# Shaping a minibinder against a hotdog fold thioesterase

A methionine sits on a strand of this bacterial hotdog fold thioesterase, near a loop bearing two glutamates. A 68-residue minibinder meets this site with two helices and the loop between them.

Target sequence: MDYPQFDYSKTVMGALGIEMLEFSPERVVAVMPVTWKTHNPYGTLHGGVSVVMAETVASAGSYLFIDHQKQSAVGLEINANHIKSVAQGMVKATGKPVHIGKKTIVWEIHIVDETEDLVCISRCTMAILDKSKNEISNK

Starting binder: HRRRPTREELEEVVRRARKALRVAKRRGKNGKADDSDRLFIAKTIVYRLSEAGFPPEIIEEVVEEVLR

The predicted pose of the binder on its target:
């Protein structure tokens, strides 16, 4: 359990109310309320907000597999399919690593509603960078 | 804007939470919902009853009753 303490207070995660429920090598679980802050103009969860949630799970979870004193994890690619609309309540993201390599970690993330119906399925690739030579030019 | 929560609102939250718990139990080991599923259900009850205006003591009782 030796990983960095993330402060979400002045981040998009804090603004959206994303909260971690489980944080282990087998899976990472997060929750988020669906409110006006997460809505698209039609009053349902914005698909891009689901992607923020999925990338948060993959990014934070990758720190379970790296030496955070020497390495960082940065987003490389994310894709998502949006299945069911959600207008209110809570959603839960469950992420599991499907590939753990020296330079990348690939995550699969499922987001469900309160009844466990699939809201979003996502795959996210995190690039593992050396901090001493860390050139995050695309960020 | 509703200022006074109703019995019907409470019953609907409980009904949804119990359904979610049944689903979580089917997914869990030995018919038991795992801890993260139980915590998600608890946070959902808290969120929805808080939105409806129920006092914290009632919310706590509902969480304990549903997840017992």
């Amino acid at each position: 359990m030796d990983y960095p303490q993330f402060d979400y207070s002045k981040t998009v995660m804090g603004a959206l109310g994303i909260e971690m429920l489980e944080f282990s090598p087998e899976r990472v679980v997060a929750v988020m309320p669906v409110t006006w802050k997460t809505h698209n103009p039609y009053g349902t969860l914005h698909g891009g907000v689901s992607v923020v949630m999925a990338e948060t799970v993959a990014s934070a979870g990758s720190y379970l597999f790296i030496d955070h004193q020497k390495q960082s994890a940065v987003g490389l690619e994310i894709n998502a399919n949006h299945i069911k609309s959600v207008a209110q309540g809570m959603v839960k993201a469950t992420g599991k690593p499907v590939h753990i390599g020296k330079k990348t970690i690939v995550w699969e993330i499922h987001i469900v509603d309160e009844t466990e119906d699939l809201v979003c399925i996502s795959r996210c690739t995190m690039a593992i960078l050396d901090k001493s030579k860390n050139e995050i030019s695309n960020k | 804007h509703r200022r006074r929560p109703t019995r019907e609102e409470l019953e609907e939250v409980v009904r949804r939470a119990r359904k979610a718990l049944r689903v979580a139990k089917r997914r869990g080991k030995n018919g038991k919902a795992d801890d993260s599923d139980r915590l998600f259900i608890a946070k959902t009850i808290v969120y929805r009853l808080s939105e409806a205006g129920f006092p914290p003591e009632i919310i706590e009782e509902v969480v304990e009753e549903v997840l017992r």

Every structure and outcome here reflects a computational model's reading of the interface, and none comes from an experiment. Each round makes substitutions in the parent, the best binder so far.

## Round 1: A24V

What does a larger side chain at position 24 of helix 1 do?

Prediction: A24V is a better predicted binder. Alanine has no steady target contact, whereas valine rests against target E116, and binder R27 gains a hydrogen bond to that residue's backbone. Valine probably fills a gap beside the acidic loop, and it is carried forward.

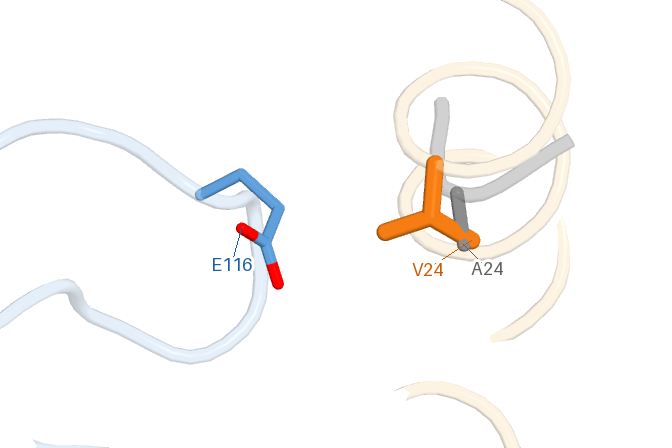
A24V beside target E116, with the old side chain gray, the new one orange and target residues blue. Only one of the repeated predictions is pictured each time, with dashes for its possible hydrogen bonds; only those that persist from model to model count as bonds in the text.

## Round 2: F40L

Can leucine replace the phenylalanine in helix 2?

Prediction: F40L is predicted to impair binding severely. The ring lies across target V31, M90, V91, K92, D113 and E114, and with leucine the binder finds no reliable placement. Leucine is also hydrophobic, so the broad, flat shape likely matters.

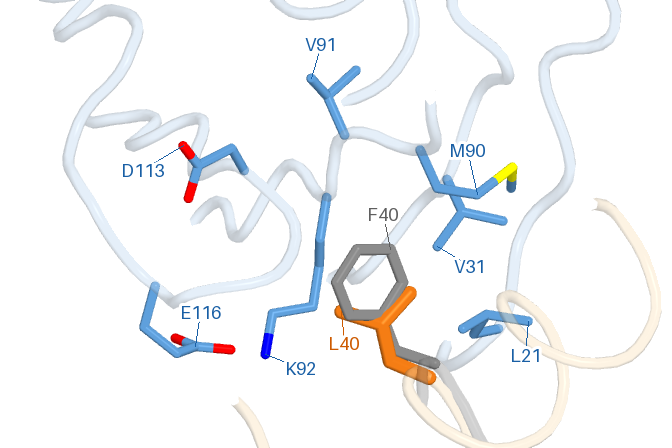
F40L among target L21, V31, M90, V91, K92, D113 and E116.

## Round 3: R48Y

What if an arginine in helix 2 becomes tyrosine?

Prediction: R48Y makes a much poorer predicted binder. Arginine touches target Q88 and forms a salt bridge with E114. Tyrosine instead hydrogen-bonds to E114 and the G89 backbone, but these neutral bonds apparently cannot replace the charge pair.

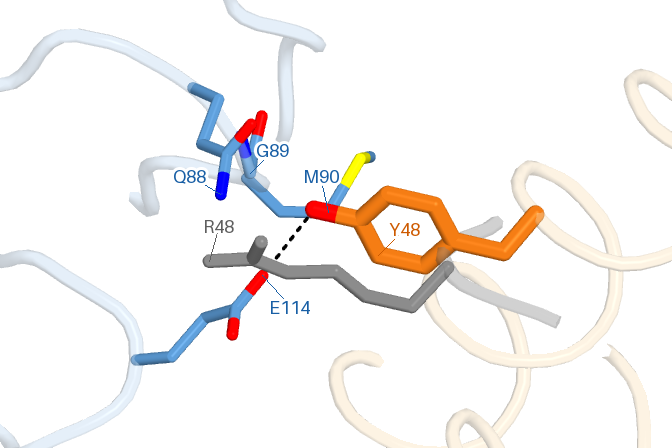
R48Y with target Q88, G89, M90 and E114.

## Round 4: V23Q and F40Y

How does a polar group on each helix fare?

Prediction: Together, V23Q and F40Y are predicted to impair binding. Valine leans on target E116, while glutamine only grazes T115 and E116. Tyrosine keeps most of the ring's contacts and hydrogen-bonds to the target backbone at M90, D113 and E114. Burying its hydroxyl may cost more than those bonds return, though either substitution could be responsible.

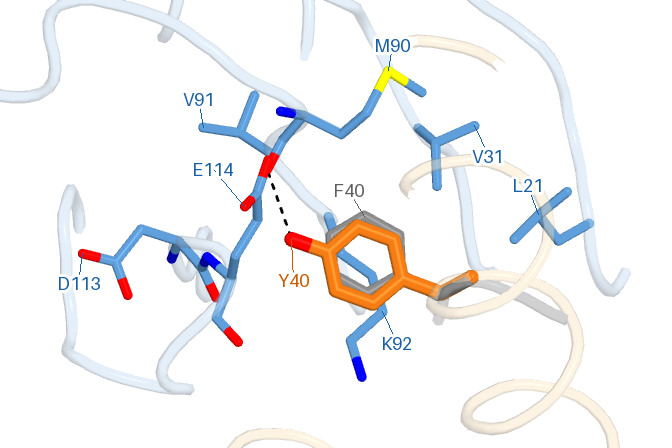
F40Y among target L21, V31, M90, V91, K92, D113 and E114.

## Round 5: V23P

What follows from putting proline in helix 1?

Prediction: V23P is a far poorer predicted binder. The parent's valine touches target E116, but the variant cannot be placed with confidence. Proline lacks the backbone hydrogen that a helix uses for bonding, so it may distort this one.

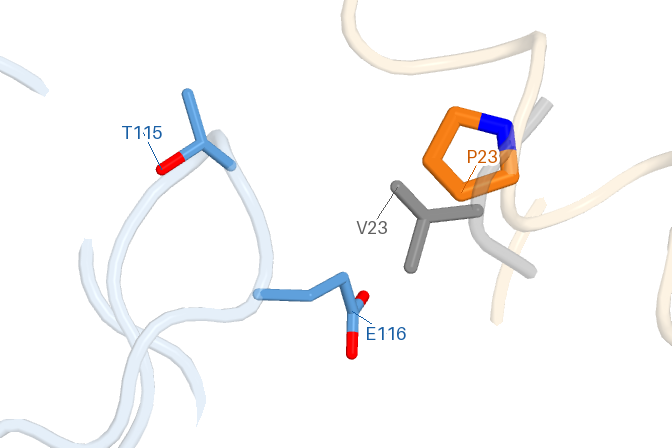
V23P near target T115 and E116.

## Round 6: T44S and Y47H

What happens when two helix 2 side chains shrink?

Prediction: T44S with Y47H is predicted to improve binding. Threonine contacts target M90 and E114, while serine gives up M90 and hydrogen-bonds to E114. Tyrosine covers target P33, G89 and M90; histidine keeps the latter two and hydrogen-bonds to the G89 backbone. Binder R16 also settles against E114. The new bonds may explain the gain, but neither substitution is tested alone. Both join A24V in the parent.

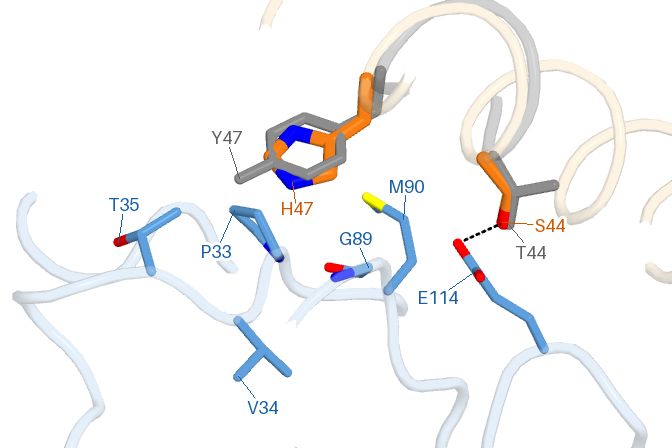
T44S and Y47H with target P33, V34, T35, G89, M90 and E114.

## Round 7: A20S and R48K

How do serine in helix 1 and lysine in helix 2 combine?

Prediction: A20S with R48K yields a much poorer predicted binder. Alanine only brushes target E114, whereas serine hydrogen-bonds to its backbone. Lysine keeps the E114 salt bridge but loses arginine's contacts with target Q88 and G89. Charge alone may be insufficient at position 48, although serine could share the blame.

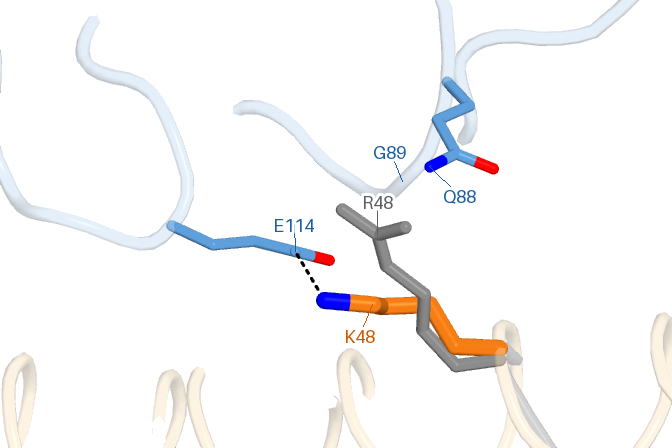
R48K with target Q88, G89 and E114.

## Round 8: F40Y and K43V

What if tyrosine at position 40 comes with valine one helical turn away?

Prediction: F40Y with K43V is predicted to impair binding greatly. No dependable arrangement emerges, so new contacts cannot be read. Valine cannot reproduce the salt bridge from binder K43 to target E19, which may compound any cost of altering the ring.

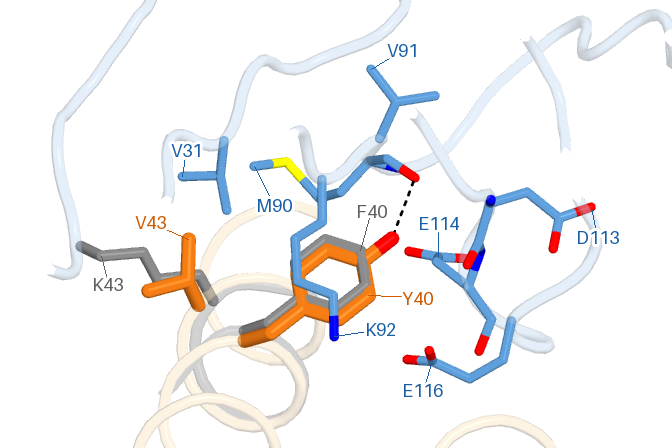
F40Y and K43V with target V31, M90, V91, K92, D113, E114 and E116.

## Round 9: A20E

How does glutamate fare at position 20?

Prediction: A20E leaves predicted binding about the same, and the parent stays. Reaching further than alanine, glutamate lies against target E114, T115 and E116. Repulsion from E116, plus packing lost by binder R16 and V23, may cancel the added contact.

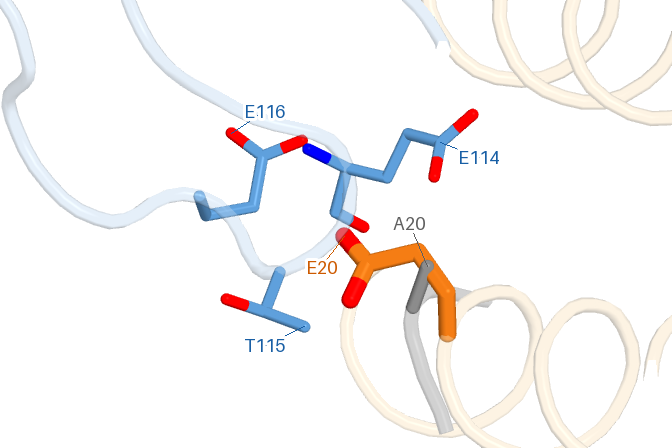
A20E beside target E114, T115 and E116.

## Round 10: V23G

What does removing the side chain at position 23 do?

Prediction: V23G is an essentially equal predicted binder and is not kept. Valine's contact with target E116 disappears, suggesting that it contributes little. This also favors backbone distortion as the explanation for proline's effect.

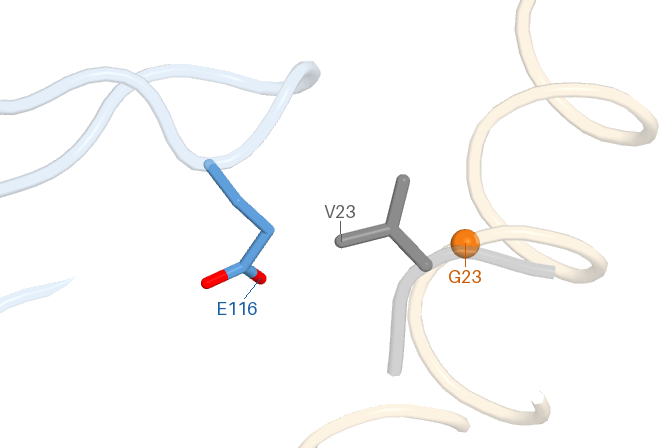
V23G near target E116.

## Round 11: K43A

What if the lysine at position 43 is trimmed to alanine?

Prediction: K43A is predicted to impair binding sharply. Lysine pairs with target E19 and lies along L21, while alanine merely skims M90. Lysine seems to suit this spot through both its charged tip and its long hydrocarbon stem.

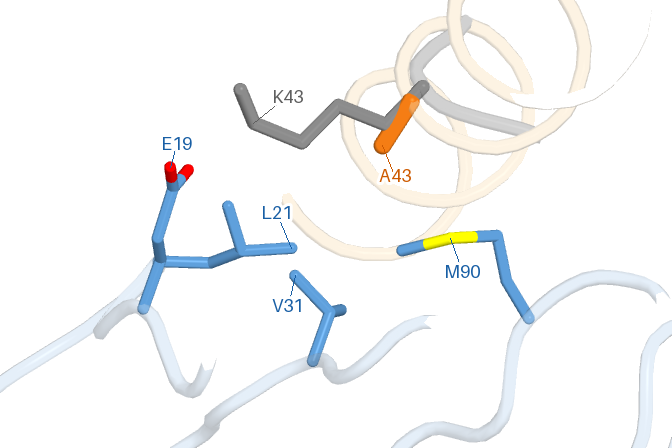
K43A with target E19, L21, V31 and M90.

## Round 12: R16N and R48L

Can neutral residues replace an arginine on each helix?

Prediction: A far poorer predicted binder results from R16N with R48L. Both parent arginines form salt bridges with target E114, and the variant has no trustworthy docked position. Losing positive charge beside the acidic loop is a plausible cause, but the two effects cannot be separated.

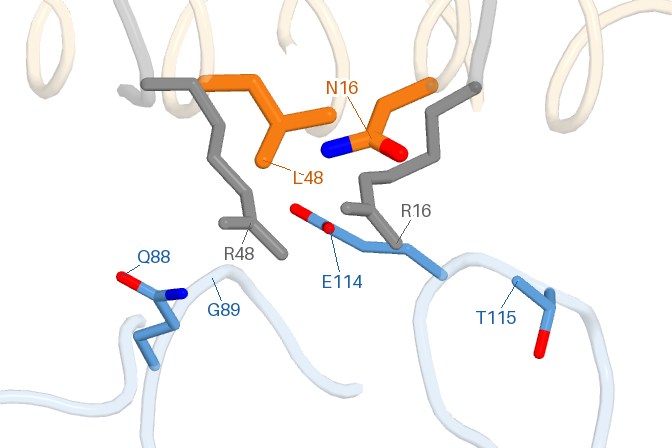
R16N and R48L, laid onto the parent's pose, with target Q88, G89, E114 and T115.

## Round 13: S36L and D37N

What do leucine and asparagine do near the start of helix 2?

Prediction: S36L with D37N is predicted to impair binding heavily. Leucine touches target E22 and V29 but forfeits serine's hydrogen bond to E22. Asparagine turns aspartate's salt bridge with target K92 into a hydrogen bond, and binder R27 loses its bridge to target E116. Any of these polar losses could contribute.

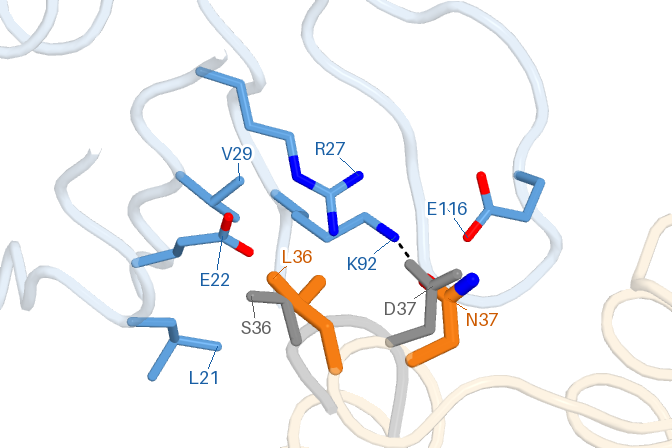
S36L and D37N with target L21, E22, R27, V29, K92 and E116.

## Round 14: A20G

What happens when position 20 loses its methyl group?

Prediction: A20G is a better predicted binder and enters the parent. Alanine grazes target E114, and glycine makes only faint contact with E114, T115 and E116. Elsewhere, binder R16 shifts its packing from E114 to T115, binder K19 reaches T115, and R48 packs against E114, while S44 loses its hydrogen bond. Glycine's own contacts do not explain the gain; it may let helix 1 settle differently against the loop.

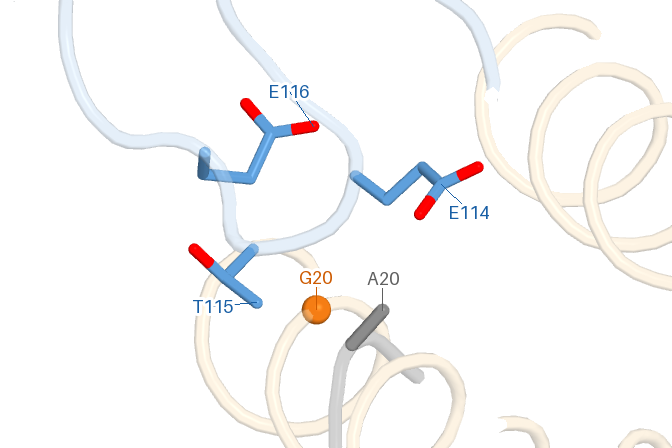
A20G beside target E114, T115 and E116.

## Round 15: F40L and R48K

How does this parent respond to two conservative swaps in helix 2?

Prediction: F40L with R48K is a much poorer predicted binder. The parent's ring covers the patch around target M90, and its arginine spans target Q88, G89 and E114. The variant's placement is too uncertain to interpret, though the outcome echoes F40L alone.

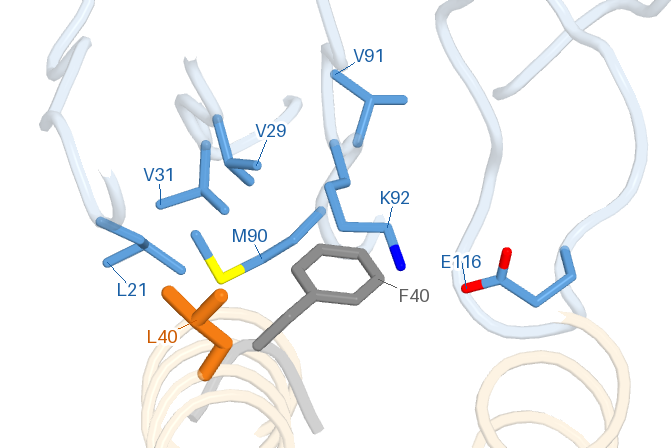
F40L, laid onto the parent's pose, with target L21, V29, V31, M90, V91, K92 and E116.

## Round 16: V23I and D34S

What comes of isoleucine in helix 1 and serine in the connecting loop?

Prediction: With V23I and D34S, predicted binding hardly changes, so the parent stands. Isoleucine touches target E116 as valine does. Serine replaces aspartate's salt bridge to target R27 with a hydrogen bond, and binder S36 bonds to the same arginine, perhaps compensating.

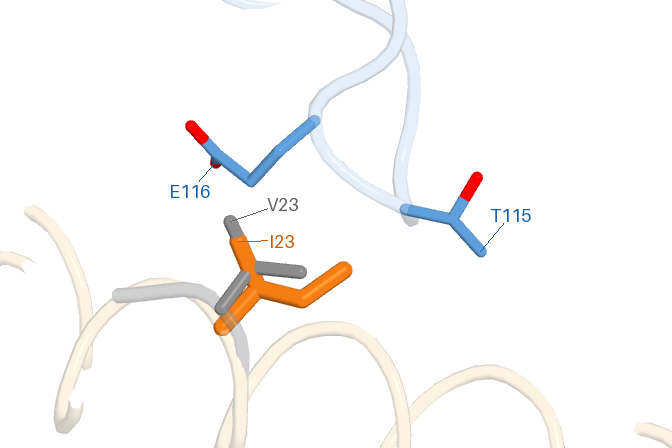
V23I near target T115 and E116.

## What does this target want from a binder?

The best design carries A20G, A24V, T44S and Y47H, and is a far better predicted binder than the start, with a confidently modelled interface.

Final binder: HRRRPTREELEEVVRRARKGLRVVKRRGKNGKADDSDRLFIAKSIVHRLSEAGFPPEIIEEVVEEVLR

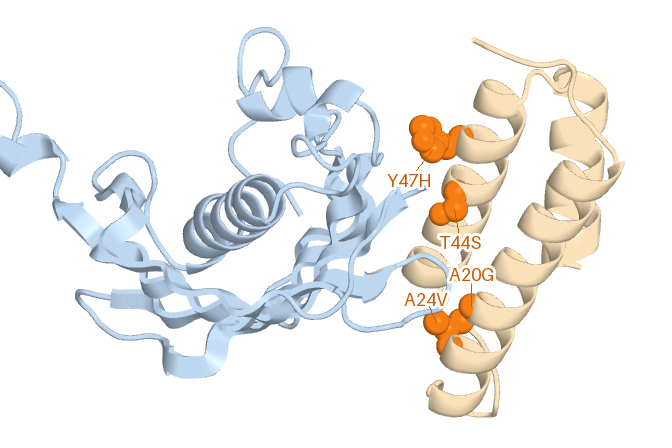
The final complex, with the target pale blue, the binder pale orange and side chains that differ from the start as orange spheres.

The predictions favor phenylalanine at binder position 40, over the strands around target V31 and M90, surrounded by complementary charges. Binder K43 meets target E19, while binder R48 and R16 meet target E114. Binder S36 and D37, tested only together, appear to suit target E22 and K92.

Facing the acidic loop, glycine is favored at binder position 20 and valine at 24. Serine at 44 and histidine at 47 are favored as a pair, while positions 23 and 34 appear more tolerant. The predictions argue against proline at 23, leucine at 40, tyrosine at 48 and shortening the lysine at 43. Tyrosine at 40 and lysine at 48 also look unfavorable, though each is seen only alongside another substitution.